A nanobody against a RelE/ParE family toxin from Jiella

A surface that mixes oily and charged side chains poses a double problem: a binder must cover the nonpolar groups while finding partners for any charges it takes away from water. The site considered here, on a type II toxin-antitoxin system RelE/ParE family toxin from Jiella, was such a surface, built mainly from helices and a neighbouring strand.

The target sequence: MKRIVWETKALREFDEALSYLAARNEQAALALEKRISDAIALLARNSIGRPTRSAGVRQKLVLRTSYCVHYRIVGSDLVVLDVRHQRRKDPVEGS

The starting nanobody: QVQLAETGGGLVQPGGARTLSCAASESIDRIYAMGWYRQAPGKPRELVAEIRVAGRTKYGDSLKGRFTISRDNAANTVNLQMNNLAPEDTALYYCNALKLPWPPPENYWGQGTQVTVSS

In silico complex, binder last:
Amino acid sequence: MKRIVWETKALREFDEALSYLAARNEQAALALEKRISDAIALLARNSIGRPTRSAGVRQKLVLRTSYCVHYRIVGSDLVVLDVRHQRRKDPVEGS
Amino acid sequence: QVQLAETGGGLVQPGGARTLSCAASESIDRIYAMGWYRQAPGKPRELVAEIRVAGRTKYGDSLKGRFTISRDNAANTVNLQMNNLAPEDTALYYCNALKLPWPPPENYWGQGTQVTVSS
Repeated sequence: MKRIVWETKALREFDEALSYLAARNEQAALALEKRISDAIALLARNSIGRPTRSAGVRQKLVLRTSYCVHYRIVGSDLVVLDVRHQRRKDPVEGS
Repeated sequence: QVQLAETGGGLVQPGGARTLSCAASESIDRIYAMGWYRQAPGKPRELVAEIRVAGRTKYGDSLKGRFTISRDNAANTVNLQMNNLAPEDTALYYCNALKLPWPPPENYWGQGTQVTVSS
């Protein structure tokens, strides 16, 4: 299992998304937090994301959310680069 | 491993004010949430206040708006301003850091600082 490391931007963006949602629906924010957190934990065990156009950068659409995790494997670390809402028309980067 | 050091405890008169400070061994920008808990003798530990990395705060139900949690990025501390203190606020106050939210959560605790409100 790889050690999970968040870039500061990614950690703050994740919490910003949760904070926006929590102001409107606390239960939905808790569910989103859990789904993204579980997905990142799974990626640390087995990197099942897809490659992107940027070398070494991978992506994973989080099941039952509209959020995508962008990450990199650096040695024994899984580095979370960002967690962002993917609109219907947003391209999945790379590949 | 995050190490936490609490300061600011001590003896205070009823109606008084006090600021607790928690210094972290790594940047607080890399810690998902930090907060304060307290435990009075014979009572369970309870949430006092939590602040998330993006600034959202949460307070324990029993505080009646008397406490304010804040981040000080320059000092790398999370601070608890306590106002209008009463004897029921007497407790051991602990700093907590939730570095990562996913299972198993990475929680770190300070040693605690005693606040005693004497009548």

Residues are numbered sequentially along each chain, not by an antibody convention. Every structure and outcome here was computed, and none was measured in an assay. Each trial edited the working design, meaning the best binder so far, and was compared with it.

Trial 1 made two CDR1 edits, p.Asp29Tyr and p.Tyr32Gly. Asp29 had formed a salt bridge with the target's Arg12, while Tyr32 lay against target Leu11, Phe14, Asp15 and Glu33 and hydrogen-bonded to the last. The predicted effect was strongly negative, and the edits were dropped. No reliable bound arrangement emerged. Removing both a charge pair and a well-seated ring plausibly cost too much, though their shares could not be separated.

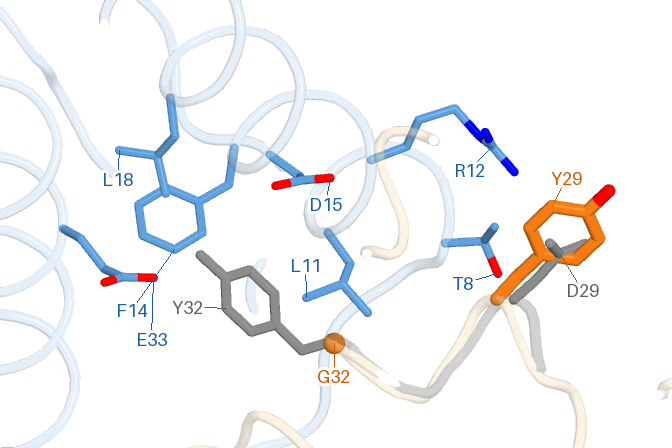
The edits p.Asp29Tyr and p.Tyr32Gly, laid onto the earlier pose near target Leu11, Arg12, Phe14 and Glu33, with old side chains gray, new ones orange and target residues blue. Dashes in these pictures mark polar contacts in a single prediction; the discussion ignores those that don't recur across predictions.

Trial 2 combined p.Arg30Asn in CDR1 with p.Leu100Phe in CDR3. Arg30 had only grazed the target's Trp6, Thr8 and Leu11, and Leu100 its Ile4 and Trp6. Predicted affinity was higher, and this became the working design. Asn30 hydrogen-bonded to target Thr8, and Phe100 settled against Val5, Trp6 and Leu11. The binder's Pro101 also gained packing on target Trp6 and Phe14, while its Trp102 left Trp6. Either edit may have helped, since both turned marginal contacts into definite ones.

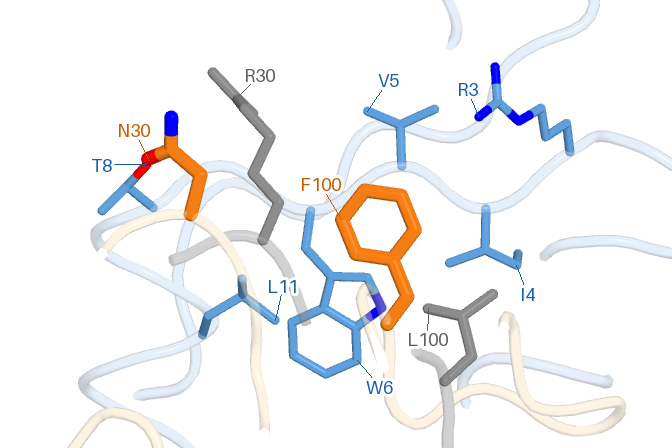
The edits p.Arg30Asn and p.Leu100Phe, with target Val5, Trp6, Thr8 and Leu11.

Trial 3 tested p.Pro101Asn alone, replacing a CDR3 proline that rested on the target's Trp6, Leu11 and Phe14. The edit was predicted to improve binding and was carried forward. Asn101 made a backbone-to-backbone hydrogen bond with Ile4 in the target's strand. The loop shifted too: Phe100 traded target Val5 and Leu11 for Phe14, and Trp102 reached target Arg3. Proline has no backbone NH and restricts the chain, so replacing it may have let the loop pair with the strand.

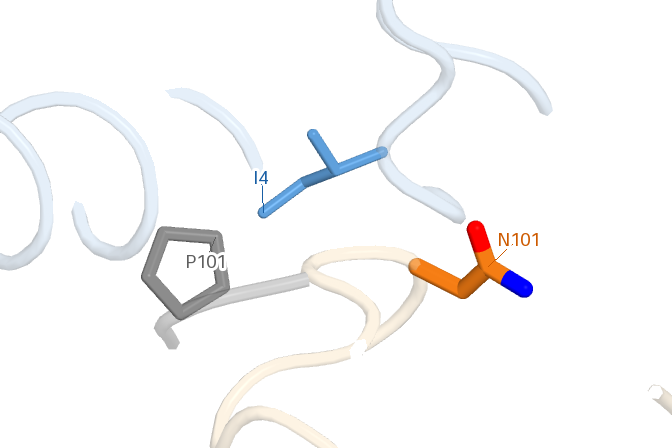
The edit p.Pro101Asn beside target Ile4, with the old binder laid onto the new pose.

In trial 4, p.Phe100Arg and p.Asn101His replaced the ring covering the target's Trp6 and Phe14 and the residue bonded to its Ile4. The pair was expected to reduce affinity sharply and was not kept. Arg100 merely brushed Ile4, and His101 lay against target Glu33 with no bond to the strand. Losing both the aromatic packing and the backbone pairing was the likely cause.

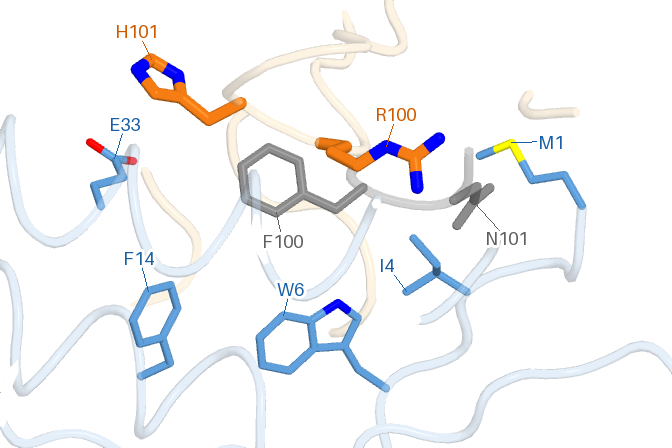
The edits p.Phe100Arg and p.Asn101His, with target Ile4, Trp6, Phe14 and Glu33.

Trial 5 moved to CDR2 with p.Val53Pro and p.Arg56Glu. Val53 had touched target Leu11 and Asp15 and hydrogen-bonded to Asp15 through its backbone. Arg56 had a salt bridge to the same aspartate, a hydrogen bond to Ser19, and packing on Ser19 and Ala22. Predicted affinity was far lower, so the working design stood. The variant could not be placed with confidence. Glutamate would bring negative charge toward Asp15, and proline could disturb the backbone bond; either might have been enough.

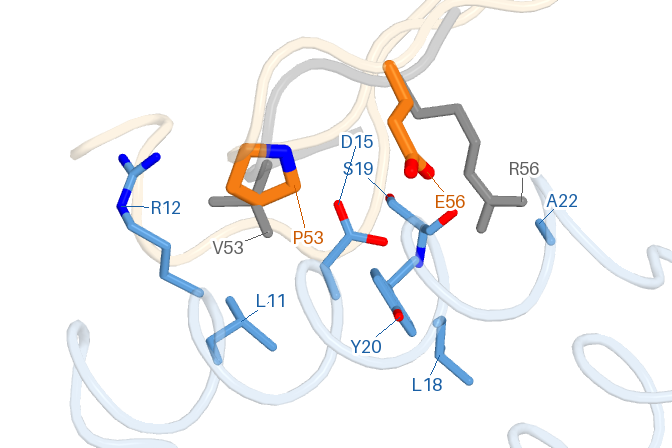
The edits p.Val53Pro and p.Arg56Glu, laid onto the earlier pose near target Leu11, Asp15 and Ser19.

Trial 6 paired p.Tyr32Phe with p.Gly55Phe. Tyr32 still sat against target Leu11, Phe14, Asp15 and Glu33, hydrogen-bonding to Glu33, whereas Gly55 in CDR2 scarcely met Asp15. The predicted effect was large and negative, and both edits were discarded. Phe32 kept most of the packing and added target Leu18, but had no hydroxyl for Glu33; Phe55 only skimmed target Arg12. The salt bridges from binder Arg52 to Glu33 and from Arg56 to Asp15 also vanished. The missing hydroxyl or the new bulk in CDR2 may have unsettled this polar network.

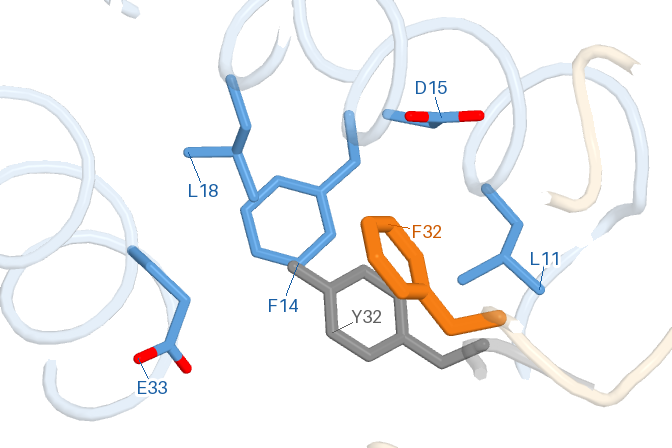
The edit p.Tyr32Phe, with target Leu11, Phe14, Asp15, Leu18 and Glu33.

The edits in trial 7 were p.Asp29Gly and p.Asn101Ser. Asp29 by then lay only loosely near target Thr8 and Leu11, and Asn101 held its backbone bond to Ile4. Together they were predicted to impair binding, and neither was retained. Gly29 made the same faint contacts and Ser101 preserved the bond, so the contacts did not explain the loss.

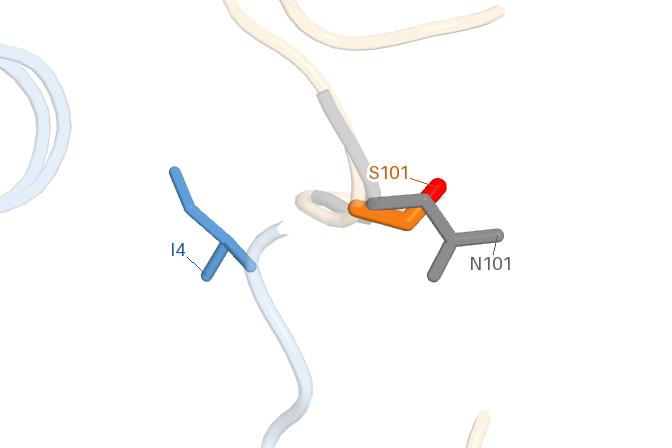
The edit p.Asn101Ser beside target Ile4.

Trial 8 introduced p.Arg56Tyr and p.Phe100Pro, replacing the arginine that engaged target Asp15, Ser19 and Ala22 and the ring on Trp6 and Phe14. Affinity was expected to fall steeply, and the variant was set aside. Tyr56 kept only the packing on Ser19. Pro100 touched target Trp6 and Leu11 and made a backbone hydrogen bond to Trp6, but the binder's Arg52 lost its salt bridge to Glu33 and Tyr32 lost packing on Phe14 and Glu33. The new contacts apparently could not make up for weaker pairing with the target's acids.

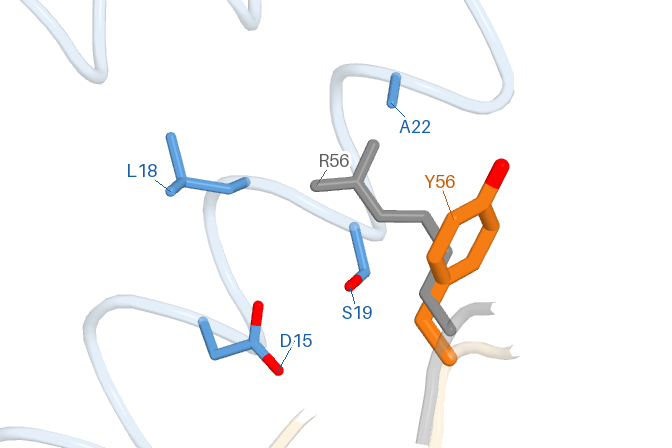
The edit p.Arg56Tyr, with target Asp15, Leu18, Ser19 and Ala22.

Trial 9 joined p.Arg56Met to p.Trp102Asp. Arg56 was again the partner of target Asp15 and Ser19, and Trp102 in CDR3 leaned on target Lys2 and Arg3. Predicted affinity was much lower, leaving the working design unchanged. No dependable model of the complex resulted. Methionine is long and flexible like arginine but cannot form a salt bridge, a plausible liability, though Asp102 may have contributed.

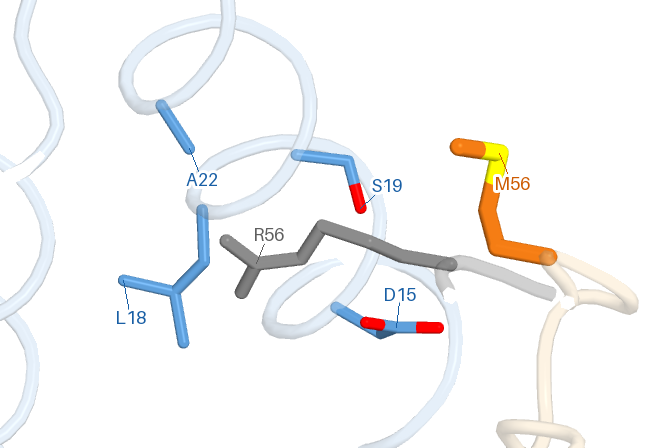
The edit p.Arg56Met, with target Asp15, Leu18, Ser19 and Ala22.

Trial 10 made p.Ile31Lys and p.Phe100Leu. Ile31 in CDR1 had hardly touched the target's Leu11, while Phe100 covered its Trp6 and Phe14. The combination was predicted to impair binding severely and was dropped. The binding mode was left uncertain, so no new contacts could be read. A charge near the oily Leu11 might have been unfavorable, but this trial could not separate that from the smaller side chain at 100.

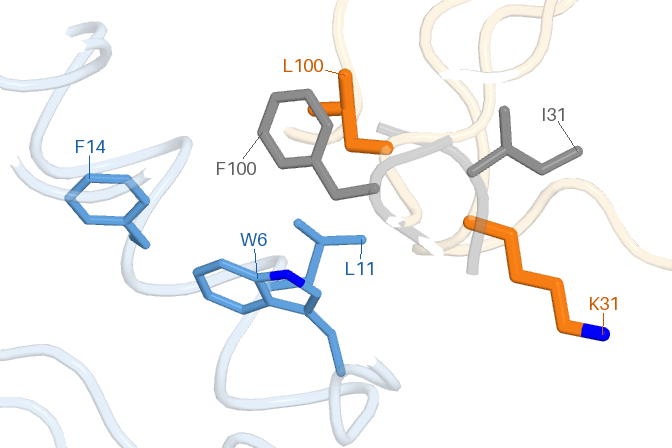
The edits p.Ile31Lys and p.Phe100Leu, with target Trp6, Leu11 and Phe14.

In trial 11, p.Asp29Met accompanied p.Arg52His. Asp29 was in slight contact with target Thr8 and Leu11; Arg52 in CDR2 lay on Asp15 and formed a salt bridge with Glu33. The predicted effect was strongly negative, and the edits went no further. Met29 packed against Thr8 and His52 stayed on Asp15, but the bridge was gone, as was the packing of binder Tyr32 on Glu33. Histidine, shorter and mostly uncharged, was probably a poor substitute beside the two acids.

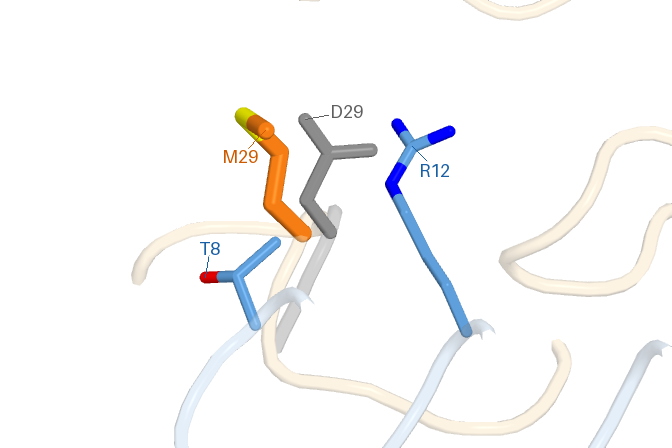
The edit p.Asp29Met, with target Thr8 and Arg12.

Trial 12 altered CDR3 with p.Asn101Phe and p.Pro103Arg. Asn101 had paired with the backbone of target Ile4, and Pro103 had nestled against Met1, Ile4 and Ala41. The pair was expected to reduce affinity greatly and was not adopted. Phe101 met target Phe14, Glu33 and Ser37, while binder Tyr32 and Phe100 both lost Phe14. The strand bond disappeared, and Arg103 came close to the target's Lys34. Displaced packing and repulsion between like charges were both plausible causes.

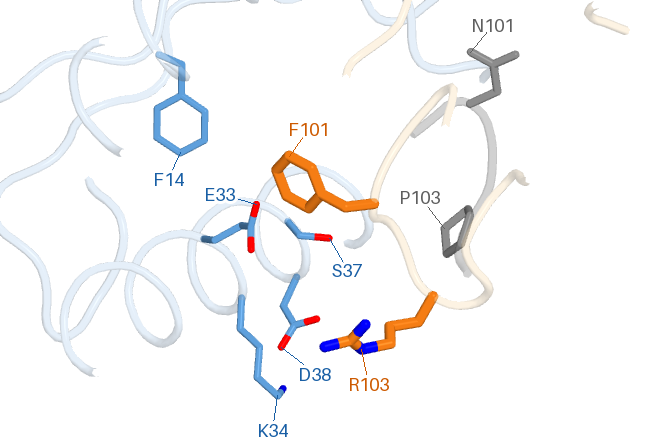
The edits p.Asn101Phe and p.Pro103Arg near target Phe14, Glu33, Lys34 and Ser37, with the old binder laid onto the new pose.

Trial 13 combined p.Phe100Leu with p.Trp102Gly, removing the rings that lay on target Trp6 and Phe14 and on Lys2 and Arg3, respectively. The predicted effect was positive, and the variant became the working design. Leu100 kept the packing on Trp6 and Phe14 and added a backbone hydrogen bond to Trp6. Gly102 only grazed target Ile4, which Pro103 no longer packed against. A less bulky loop may have fitted the strand better, though neither edit could be credited alone. Leucine's acceptability here cast suspicion on Lys31 in trial 10.

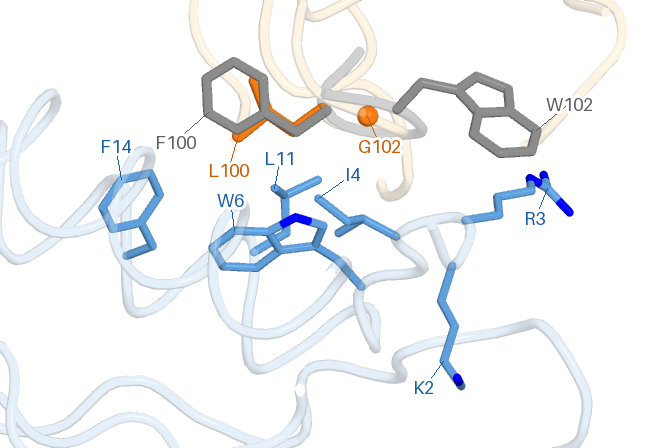
The edits p.Phe100Leu and p.Trp102Gly, with target Lys2, Arg3, Ile4, Trp6 and Phe14.

Trial 14 tested p.Ile31Arg and p.Leu100Ile. Ile31 remained at the fringe of target Leu11, and Leu100 held its packing on Trp6 and Phe14 and its bond to Trp6. Predicted affinity dropped sharply, and the working design was kept. No credible placement was found. A positive charge at 31 had again accompanied a large loss, although isoleucine's branching near the backbone might also have distorted CDR3.

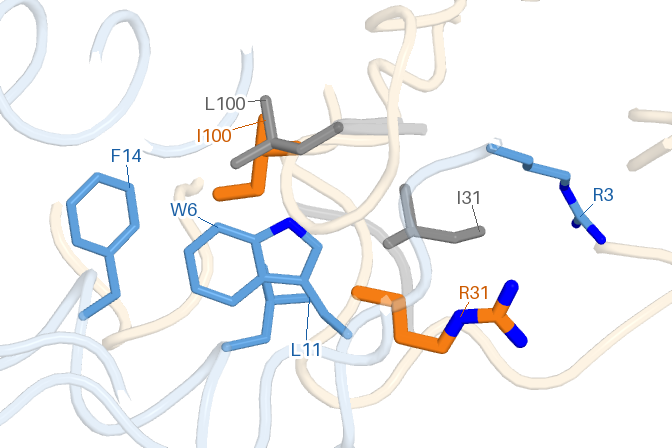
The edits p.Ile31Arg and p.Leu100Ile, laid onto the earlier pose near target Trp6, Leu11 and Phe14.

Trial 15 brought together p.Tyr32Arg and p.Gly55Phe. Tyr32 had covered target Leu11, Phe14 and Asp15 and hydrogen-bonded to Glu33, while Gly55 barely reached Asp15. The edits were predicted to impair binding greatly and were discarded. The complex could not be modelled reliably. Arginine could in principle pair with Glu33 but would probably cover the nonpolar residues poorly. Because Phe55 was also present in trial 6, it remained a possible cause of both losses.

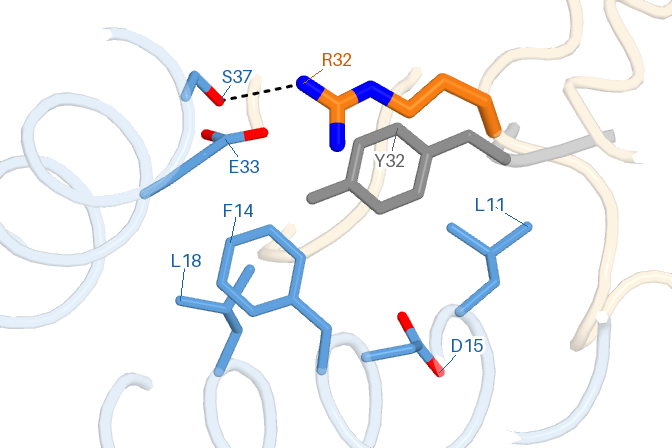
The edit p.Tyr32Arg, with target Leu11, Phe14, Asp15 and Glu33.

Trial 16 made p.Asn101Gly and p.Pro103Gly, replacing the backbone partner of target Ile4 and the proline resting on Met1 and Ala41. Predicted affinity was lower, and the edits were not kept. Gly101 only brushed Ile4 and Trp6, while Gly103 found a backbone-to-backbone hydrogen bond with target Ser37. Three consecutive glycines probably left the loop too flexible to hold its place along the strand.

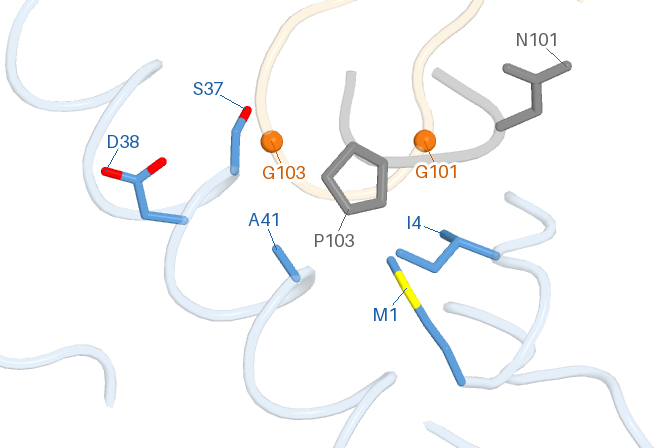
The edits p.Asn101Gly and p.Pro103Gly, with target Met1, Ile4, Ser37 and Ala41.

The best design overall came from trial 13. It differed from the start by p.Arg30Asn, p.Pro101Asn and p.Trp102Gly, position 100 having returned to leucine. Its interface was modelled with confidence, and its predicted affinity was far higher than that of the starting nanobody.

The final sequence: QVQLAETGGGLVQPGGARTLSCAASESIDNIYAMGWYRQAPGKPRELVAEIRVAGRTKYGDSLKGRFTISRDNAANTVNLQMNNLAPEDTALYYCNALKLNGPPPENYWGQGTQVTVSS

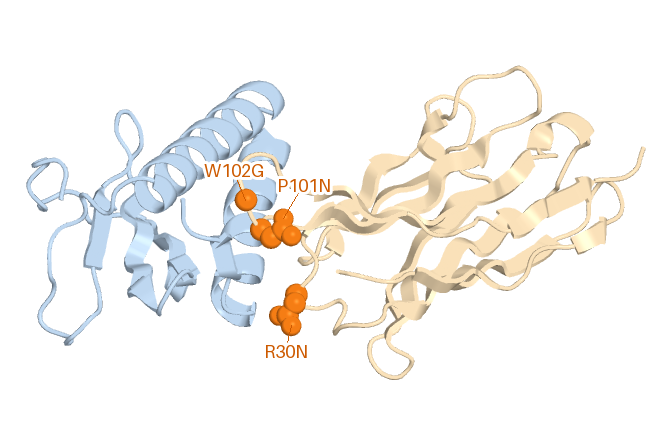
The whole final complex, with the target pale blue, the binder pale orange and the side chains that differ from the start as orange spheres.

On the helical part of this target, the predictions favored a binder that served both kinds of chemistry. Tyrosine at 32 offered a ring to target Leu11 and Phe14 and a hydroxyl to Glu33. Arginines at 52 and 56 both paired with target Asp15, the first also with Glu33 and the second with Ser19. Val53 and Ala54 added packing and backbone bonds around target Arg12 and Asp15, while the binder's Asp29 paired with Arg12 and its Asn30 hydrogen-bonded to Thr8.

Along the strand, the predictions favored backbone pairing and modest bulk: leucine or phenylalanine at 100 over target Trp6 and Phe14, asparagine at 101 with its backbone bonded to Ile4, and proline at 103 against Met1 and Ala41. Position 102 needed no large side chain. They disfavored giving up Tyr32 or either CDR2 arginine, placing positive charge at 31, 100 or 103, adding bulk at 55, and making 101 to 103 all glycine. These cautions came from paired edits, so they are less certain for any one position than for the combinations tried.